Engineer: The target is the bacterial UPF0235 protein H2057_03165: MSRRKLQHNLWEELGYPKTIHVRVTPKASRNEICLDTLETGDKRLRVYVTTVPEDGKANKAVLALIAKTLSLSKSSLKIIQGETTRDKVIAINALPPQKQNLTAS

The starting antibody Fv, numbered sequentially along each chain, is: VH: QVQLVQSGAEVRKPGASVTVSCKTSGYTFSNDFIVWVRQAPGQGLEWMGVIQLYSGETYFAQKFKGRVTLTRDTSTSTVFMELSSLRSDDTAIYYCARALRLFPNYLDLETIVFWGQGTLVTVSS VL: DIVMTQSPLSLPVTPGEAASISCRSSQSVLDKFGVNLLDWYLQKPGQSPQLLIYLASMRFTGVPHRFSGSGSGTEFTLKISRVEAEDVGVYYCMQSLKPTTFGQGTKVEIK

Structure prediction before any mutation:
């Protein structure tokens, strides 16, 4: 398993997927997102939030941090699996950025 | 604006082959997928296969293996579907469609989002 | 292959009333992460299909809120809370495990 700090548009790096797998660590010393590559080759985000692990509070902080990191609105993100667990699947209800036809350079 | 523009209607005799082209535009992803779905007159949708635009990797429904070929020209963002050994029950509208990947690492898990206008292929003696 | 069975196959509705379409798969459509790989499409008369719902319950961008999806594993439902005239057409469920398969379709029409 490897982790690294984010250096560019993470959503684009992942290929603009409609879902992402995250592992949440609440009560962290700071808010942070790292990209993991598991031994299976699967990619996930490790999401660290300073909030306590009370239902709803940590989830809000997780979605807010992911939205900021991916440059997406919070309303485009939804937890579709793992609402009450640290392993979550987040759906991304947004379309990838588009180029105009005349600027396909 | 994502668009898929297909070639025009085709008429063929049984035993021949047909090729339908599908030109994509609007944005470029290295890992995007083009799926092919057909619909016989008065019938439902039937998934045929998929090609990953960048790599050329393909996967087919078992029914069509050996008769369908998918290729692409990355310089024009165009996909080609060839169906060989045509029979009268291959008469259908053939759709190409763009699928978006569901997960970062899974090329064969997709949601079909944008559809072409369809191409009628008629097979008659 | 995973067989998708829709019910009913024909659904005449009165405008303003609710409609419900079910879809059953011959085996679970959950992936290894517990995500339902089940989508819903509408094909209006003379048009190409269009995406309504993906991953069982996610409403695609621009789809009216009267459409909702639910279900898990092998049983899924699409609901239209108040049918409008523009909702006529054929509705298909689709599972996206390999190989991808469609249900046989449900024709919704105004009576």
């Amino acid at each position: 398993m490897s982790r690294r700090k984010l250096q560019h548009n993470l959503w684009e790096e992942l290929g603009y997927p409609k879902t992402i797998h995250v592992r949440v660590t609440p009560k962290a010393s700071r808010n942070e997102i790292c990209l993991d590559t598991l031994e299976t080759g699967d990619k996930r985000l490790r999401v660290y939030v300073t909030t306590v692990p009370e239902d709803g509070k940590a989830n809000k902080a997780v979605l807010a941090l992911i939205a900021k990191t991916l440059s997406l609105s919070k309303s485009s993100l939804k937890i579709i699996q793992g609402e009450t667990t640290r392993d979550k699947v987040i759906a991304i209800n947004a379309l990838p950025p588009q180029k105009q036809n005349l600027t396909a350079s | 604006q994502v668009q898929l523009v297909q070639s025009g209607a085709e008429v063929r005799k049984p035993g021949a082959s047909v090729t339908v082209s599908c030109k994509t535009s609007g944005y470029t992803f290295s890992n995007d997928f083009i799926v092919w779905v057909r619909q016989a007159p008065g019938q439902g949708l039937e998934w045929m296969g998929v090609i990953q635009l960048y790599s050329g990797e393909t996967y087919f429904a078992q029914k069509f293996k050996g008769r369908v070929t998918l290729t692409r020209d990355t310089s024009t963002s165009t996909v080609f579907m060839e169906l060989s050994s045509l029979r009268s029950d291959d008469t259908a509208i053939y759709y190409c469609a763009r699928a978006l990947r569901l997960f970062p690492n899974y090329l064969d898990l997709e949601t079909i989002v944008f559809w072409g206008q369809g191409t009628l292929v008629t097979v008659s003696s | 292959d995973i067989v998708m069975t829709q019910s009913p196959l024909s659904l005449p509705v009165t405008p303003g009333e609710a409609a419900s379409i079910s879809c059953r798969s011959s085996q679970s459509v959950l992936d290894k992460f517990g995500v339902n790989l089940l989508d819903w499409y509408l094909q209006k008369p003379g048009q190409s299909p269009q995406l309504l719902i993906y991953l069982a319950s996610m409403r695609f961008t621009g789809v009216p809120h009267r459409f909702s999806g639910s279900g898990s594993g092998t049983e899924f439902t699409l609901k239209i809370s108040r049918v409008e005239a523009e909702d006529v057409g054929v509705y298909y469920c689709m599972q996206s495990l390999k190989p991808t398969t469609f249900g046989q379709g449900t024709k919704v029409e105004i009576k």

Analyst: All structures and binding effects here are computed predictions, not measurements.

Engineer: Should I expect heavy-chain P104L with light-chain G34L to boost binding?

Analyst: No, expect a decline. Heavy-chain Pro104 rests against target Leu14 and Pro17, while light-chain Gly34 grazes target Gln81. The variant cannot be placed reliably. Both original residues may help shape their loops, so either replacement could be responsible.

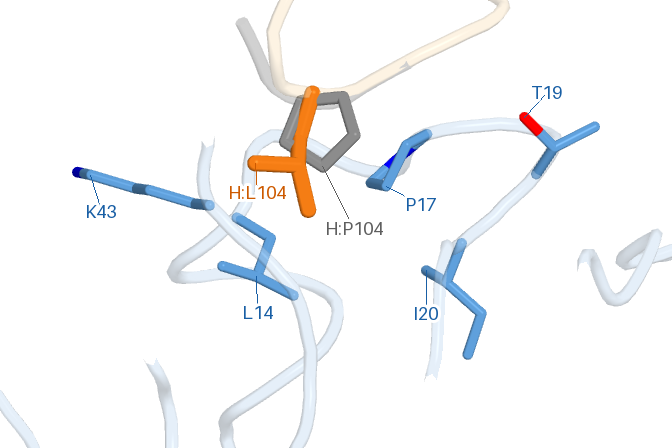
Heavy-chain P104L, old side chain gray and new orange, with target Leu14, Pro17 and Lys43 in blue. Each close-up shows one of several predicted models, with close polar atoms joined by dashes; the description keeps to bonds found in a majority of the models.

Engineer: Do heavy-chain Y27Q, L100E and L102F hurt or help?

Analyst: They hurt predicted binding badly. Originally, heavy-chain Tyr27 meets target Gln98, Leu100 meets target Lys18, and Leu102 pairs its backbone with target Lys18 and Thr19. No dependable pose emerges to show which contacts fail.

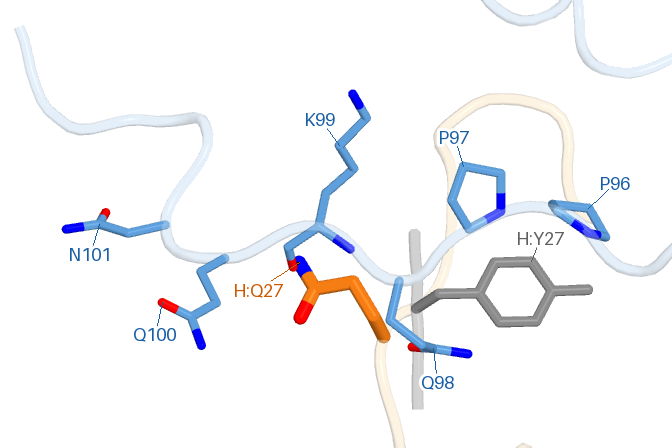
Heavy-chain Y27Q with target Pro96, Gln98 and Lys99.

Engineer: How does light-chain L55G affect affinity?

Analyst: Predicted affinity falls sharply, and the binding pose becomes uncertain. Leu55 only brushes target Thr19 and Ile80, which hardly explains the loss. Perhaps its bulk supports neighboring binder loops.

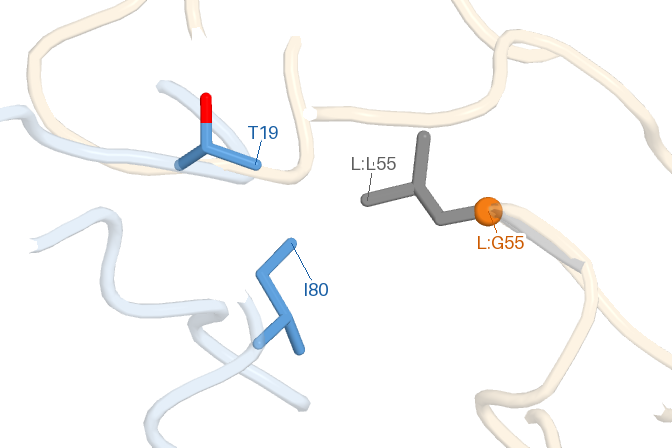
Light-chain L55G, overlaid on the earlier pose, with target Thr19 and Ile80.

Engineer: Is the variant with heavy-chain Y106H and light-chain F33L worse than the starting design?

Analyst: No, it is predicted to bind better and becomes the current lead. Light-chain Leu33 settles against target His21 and Val89, which phenylalanine only skims, suggesting that the smaller hydrophobe fits better. Heavy-chain His106 loses tyrosine's hydrogen bond to target Asp42, while heavy-chain Pro104 gains contact with target Lys43. Neither replacement earns sole credit.

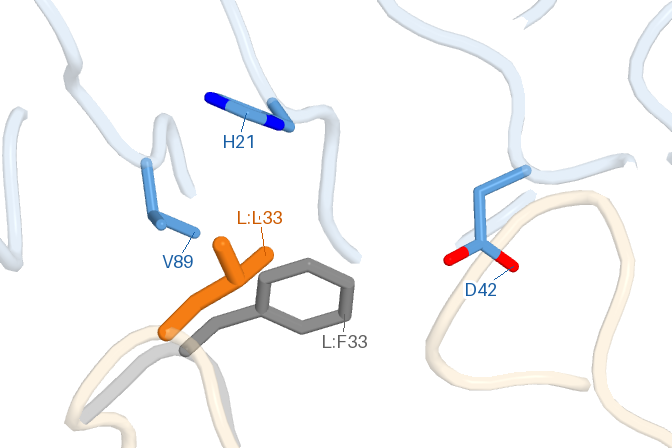
Light-chain F33L with target His21, Asp42 and Val89.

Engineer: Should I expect a boost from heavy-chain L100Y?

Analyst: No, expect no change. Both side chains lie against target Lys18 and Pro96, so the ring apparently adds little. Leucine stays.

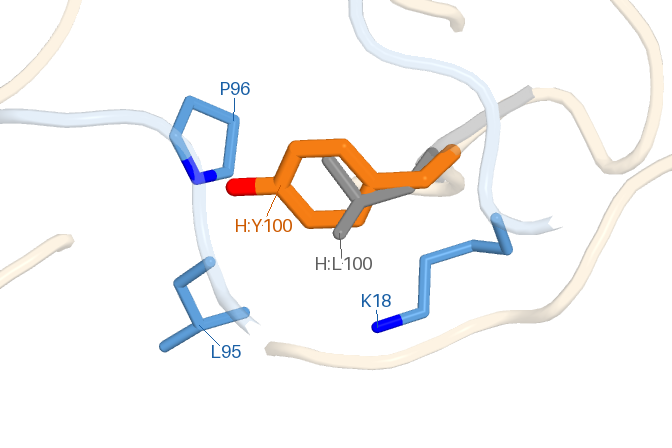
Heavy-chain L100Y with target Lys18, Leu95 and Pro96.

Engineer: Say whether heavy-chain G26Y and P104W with light-chain L33Q hurt or help.

Analyst: They hurt modelled binding greatly. Heavy-chain Tyr26 gains packing against target Gln98 and Gln100, and light-chain Gln33 adds a backbone hydrogen bond to target Gln81. However, heavy-chain Trp104 loses proline's contact with target Pro17, and the salt bridge between light-chain Lys32 and target Asp42 breaks. These losses may outweigh the gains.

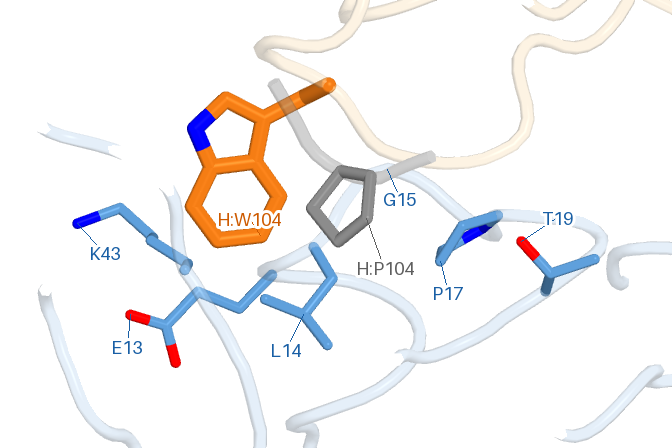
Heavy-chain P104W with target Leu14, Pro17 and Lys43.

Engineer: Evaluate the effect of heavy-chain L102S.

Analyst: Computed affinity drops steeply. Leu102 packs against target Lys18 and bonds to the backbone of Lys18 and Thr19, whereas serine merely grazes target Pro17 and Thr19. Heavy-chain Phe103 takes over the Thr19 backbone bond, and Pro104 leaves target Leu14 and Pro17. A larger hydrophobic side chain probably keeps this CDR-H3 loop aligned.

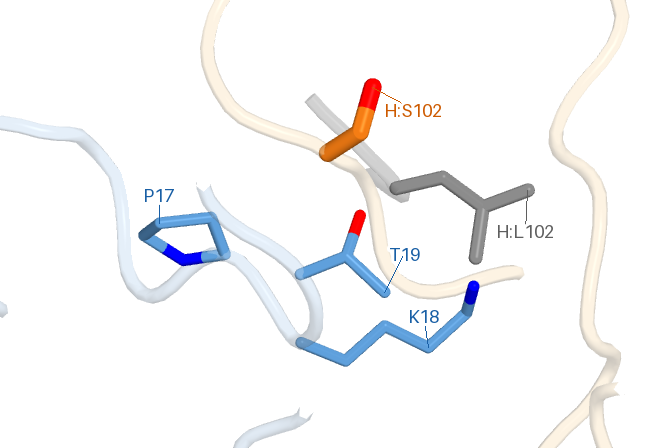
Heavy-chain L102S with target Pro17, Lys18 and Thr19.

Engineer: Is the variant with heavy-chain N31H, Y54K and L102I worse than the current lead?

Analyst: No, predicted binding improves, and all three carry forward. Heavy-chain His31 lies against target Glu12, Gly15 and Tyr16, where asparagine scarcely reaches Gly15. Heavy-chain Ile102 preserves the backbone bonds but loses packing against target Lys18. Heavy-chain position 54 has no lasting target contact either way. Histidine's broader contact is a plausible cause, though it is not isolated.

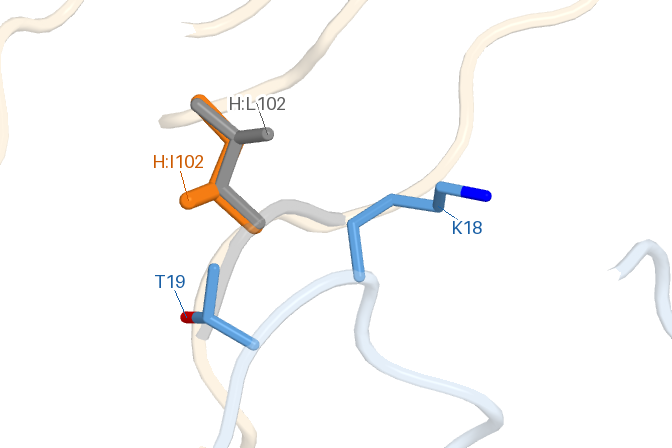
Heavy-chain L102I with target Lys18 and Thr19.

Engineer: Should heavy-chain I102R and F114P with light-chain R59S boost binding?

Analyst: No, expect a large decline. Heavy-chain Arg102 loses the backbone pairing with target Lys18 and Thr19, and Pro114 gives up phenylalanine's hydrophobic contact with target Leu95. Light-chain Ser59 turns a faint contact with target Asn93 into a backbone hydrogen bond, apparently too little to compensate.

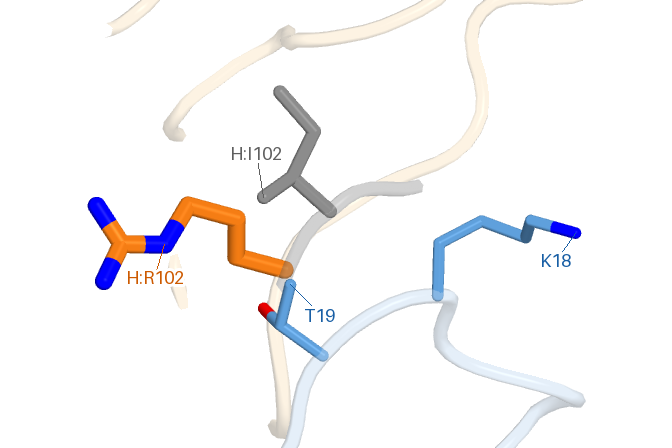
Heavy-chain I102R with target Lys18 and Thr19.

Engineer: Does heavy-chain E110F hurt or help?

Analyst: It helps predicted binding and joins the current lead. Neither residue touches the target consistently, so contacts do not explain the gain. Removing the charge or adding a ring might stabilize CDR-H3.

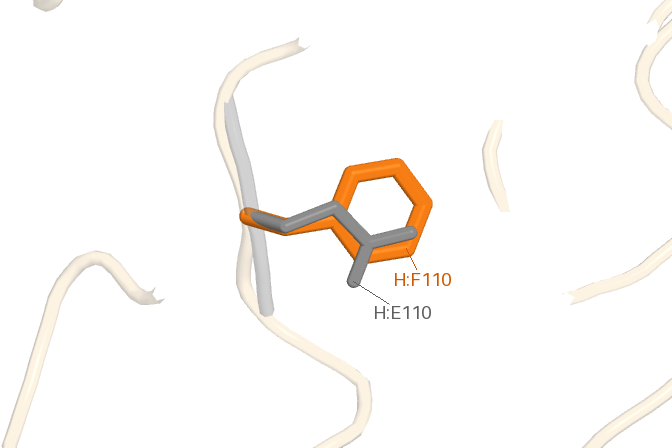
Heavy-chain E110F, with no target residue close enough to draw.

Engineer: What do heavy-chain R101Q and N105Y with light-chain M58K do to affinity?

Analyst: Expected affinity decreases greatly. In the current lead, heavy-chain Arg101 hydrogen-bonds to the target backbone at Gly15 and Lys18, and Asn105 does so at Gly41. Light-chain Met58 nestles against target Lys78, Ala91 and Asn93. A new lysine there might repel Lys78, but without a trustworthy pose, the cause remains open.

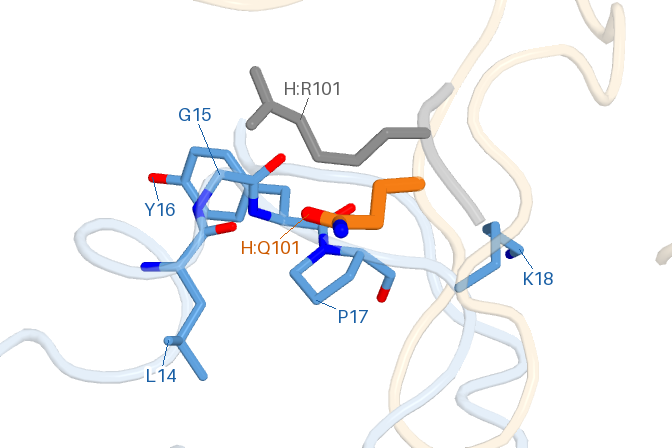
Heavy-chain R101Q, overlaid on the earlier pose, with target Gly15, Pro17 and Lys18.

Engineer: Is the light-chain G34S variant worse than the current lead?

Analyst: No, it is predicted to be equivalent. Serine keeps the backbone hydrogen bond to target Gln81 and adds packing there without evident benefit. Glycine stays.

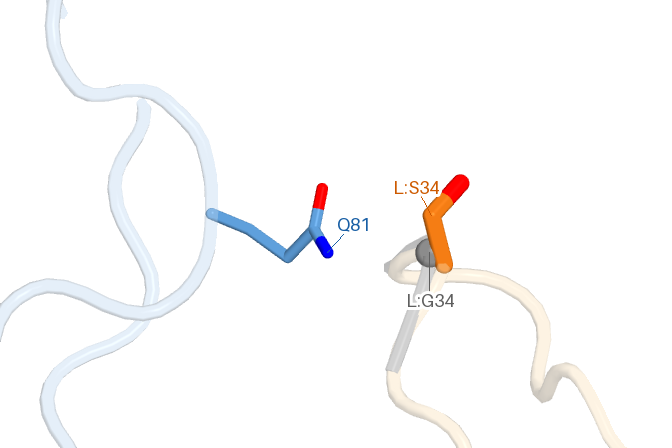
Light-chain G34S with target Gln81.

Engineer: Should I expect heavy-chain H106N with light-chain G34F to boost binding?

Analyst: No, expect about the same, so neither is kept. In the current lead, heavy-chain His106 now hydrogen-bonds to target Asp42, and asparagine loses that contact. Light-chain Phe34 retains the backbone bond to target Gln81 and also leans against it. The effects may be small or may cancel.

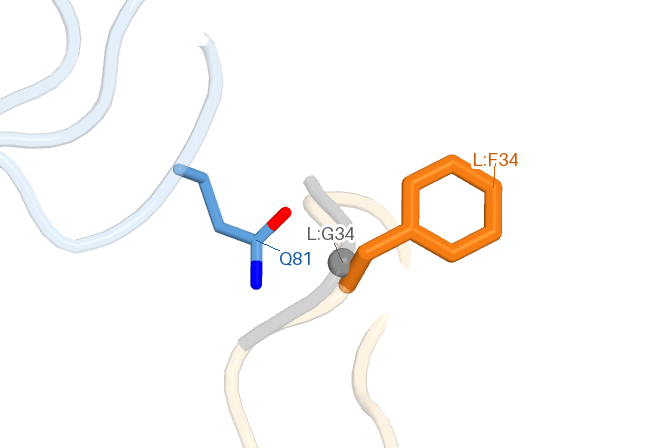
Light-chain G34F with target Gln81.

Engineer: Say whether heavy-chain H106K hurts or helps.

Analyst: Neither, according to the predictions, so histidine stays. Lysine replaces the hydrogen bond to target Asp42 with a salt bridge. The cost of stripping water from the charges may offset their attraction.

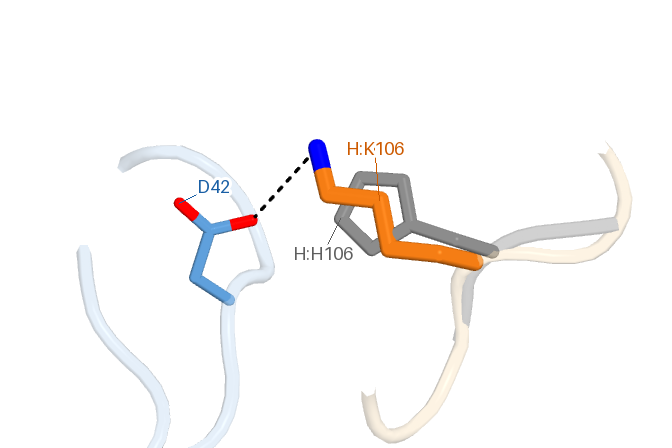
Heavy-chain H106K with target Asp42.

Engineer: Evaluate heavy-chain R98N, I102P and F114M together.

Analyst: Modelled affinity falls a long way. Heavy-chain Pro102 lacks an amide hydrogen, probably explaining why it loses the backbone bond to target Lys18 while keeping Thr19. Heavy-chain Met114 loses contact with target Leu95, Asn98 loses faint contacts with target Pro96 and Gln98, and Arg101 releases target Gly15. Any of these could contribute.

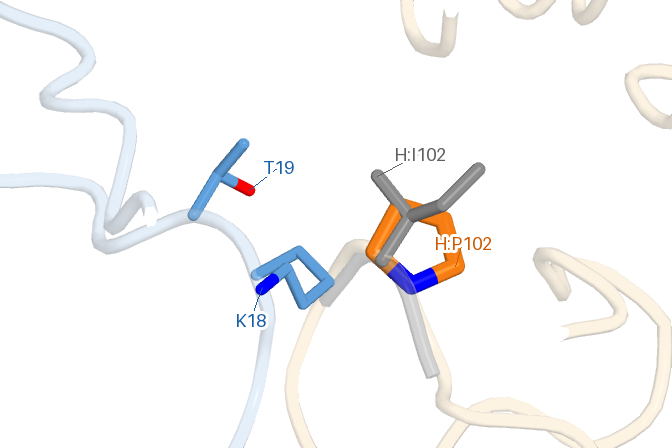
Heavy-chain I102P with target Lys18 and Thr19.

Engineer: Is the variant with heavy-chain F103W and light-chain G34Y worse than the current lead?

Analyst: Yes, it is predicted to bind worse. Heavy-chain Trp103 extends phenylalanine's contact with target Thr19 to Ile20, His21 and Val89, and light-chain Tyr34 keeps the backbone bond to target Gln81. These contacts do not explain the decline, though the added bulk might cause strain.

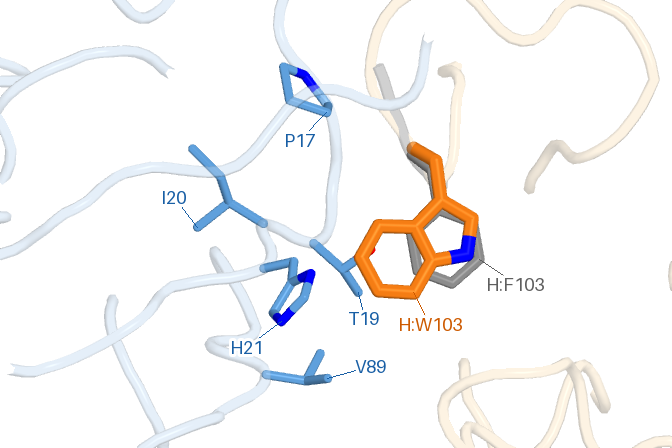
Heavy-chain F103W with target Thr19, Ile20, His21 and Val89.

Engineer: Which design comes out best overall?

Analyst: The one with heavy-chain N31H, Y54K, L102I, Y106H and E110F plus light-chain F33L, which is predicted to bind far better than the start. Its sequence is: VH: QVQLVQSGAEVRKPGASVTVSCKTSGYTFSHDFIVWVRQAPGQGLEWMGVIQLKSGETYFAQKFKGRVTLTRDTSTSTVFMELSSLRSDDTAIYYCARALRIFPNHLDLFTIVFWGQGTLVTVSS VL: DIVMTQSPLSLPVTPGEAASISCRSSQSVLDKLGVNLLDWYLQKPGQSPQLLIYLASMRFTGVPHRFSGSGSGTEFTLKISRVEAEDVGVYYCMQSLKPTTFGQGTKVEIK

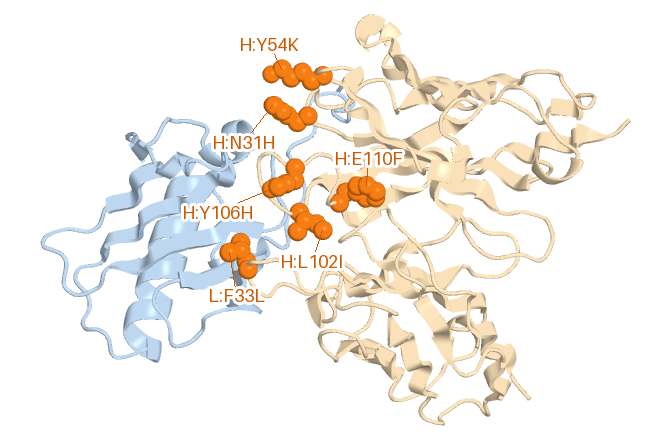
The whole final complex, target pale blue and binder pale orange, with side chains that differ from the start as orange spheres.

Engineer: What does this target want from a binder?

Analyst: The predictions favor heavy-chain Arg101 and a branched hydrophobe at 102, leucine or isoleucine, pairing with the target backbone at Lys18 and Thr19. Around them, the favored heavy chain has His31 against target Glu12 and Tyr16, Phe103 on target Thr19, Pro104 on target Leu14 and Pro17, and Phe114 on target Leu95. Heavy-chain Phe110 seems to help indirectly.

On the light chain, they favor positively charged Lys32 beside target Asp42, hydrophobic Leu33 against target His21 and Val89, and Met58 against target Ala91. Many of these preferences rest on combined replacements.

Heavy-chain position 100 accepts tyrosine, heavy-chain 106 lysine, and light-chain 34 serine, all without predicted gain. The predictions argue against serine at heavy-chain 102, glycine at light-chain 55, and combinations that disrupt the backbone pairing or enlarge heavy-chain 103 or 104.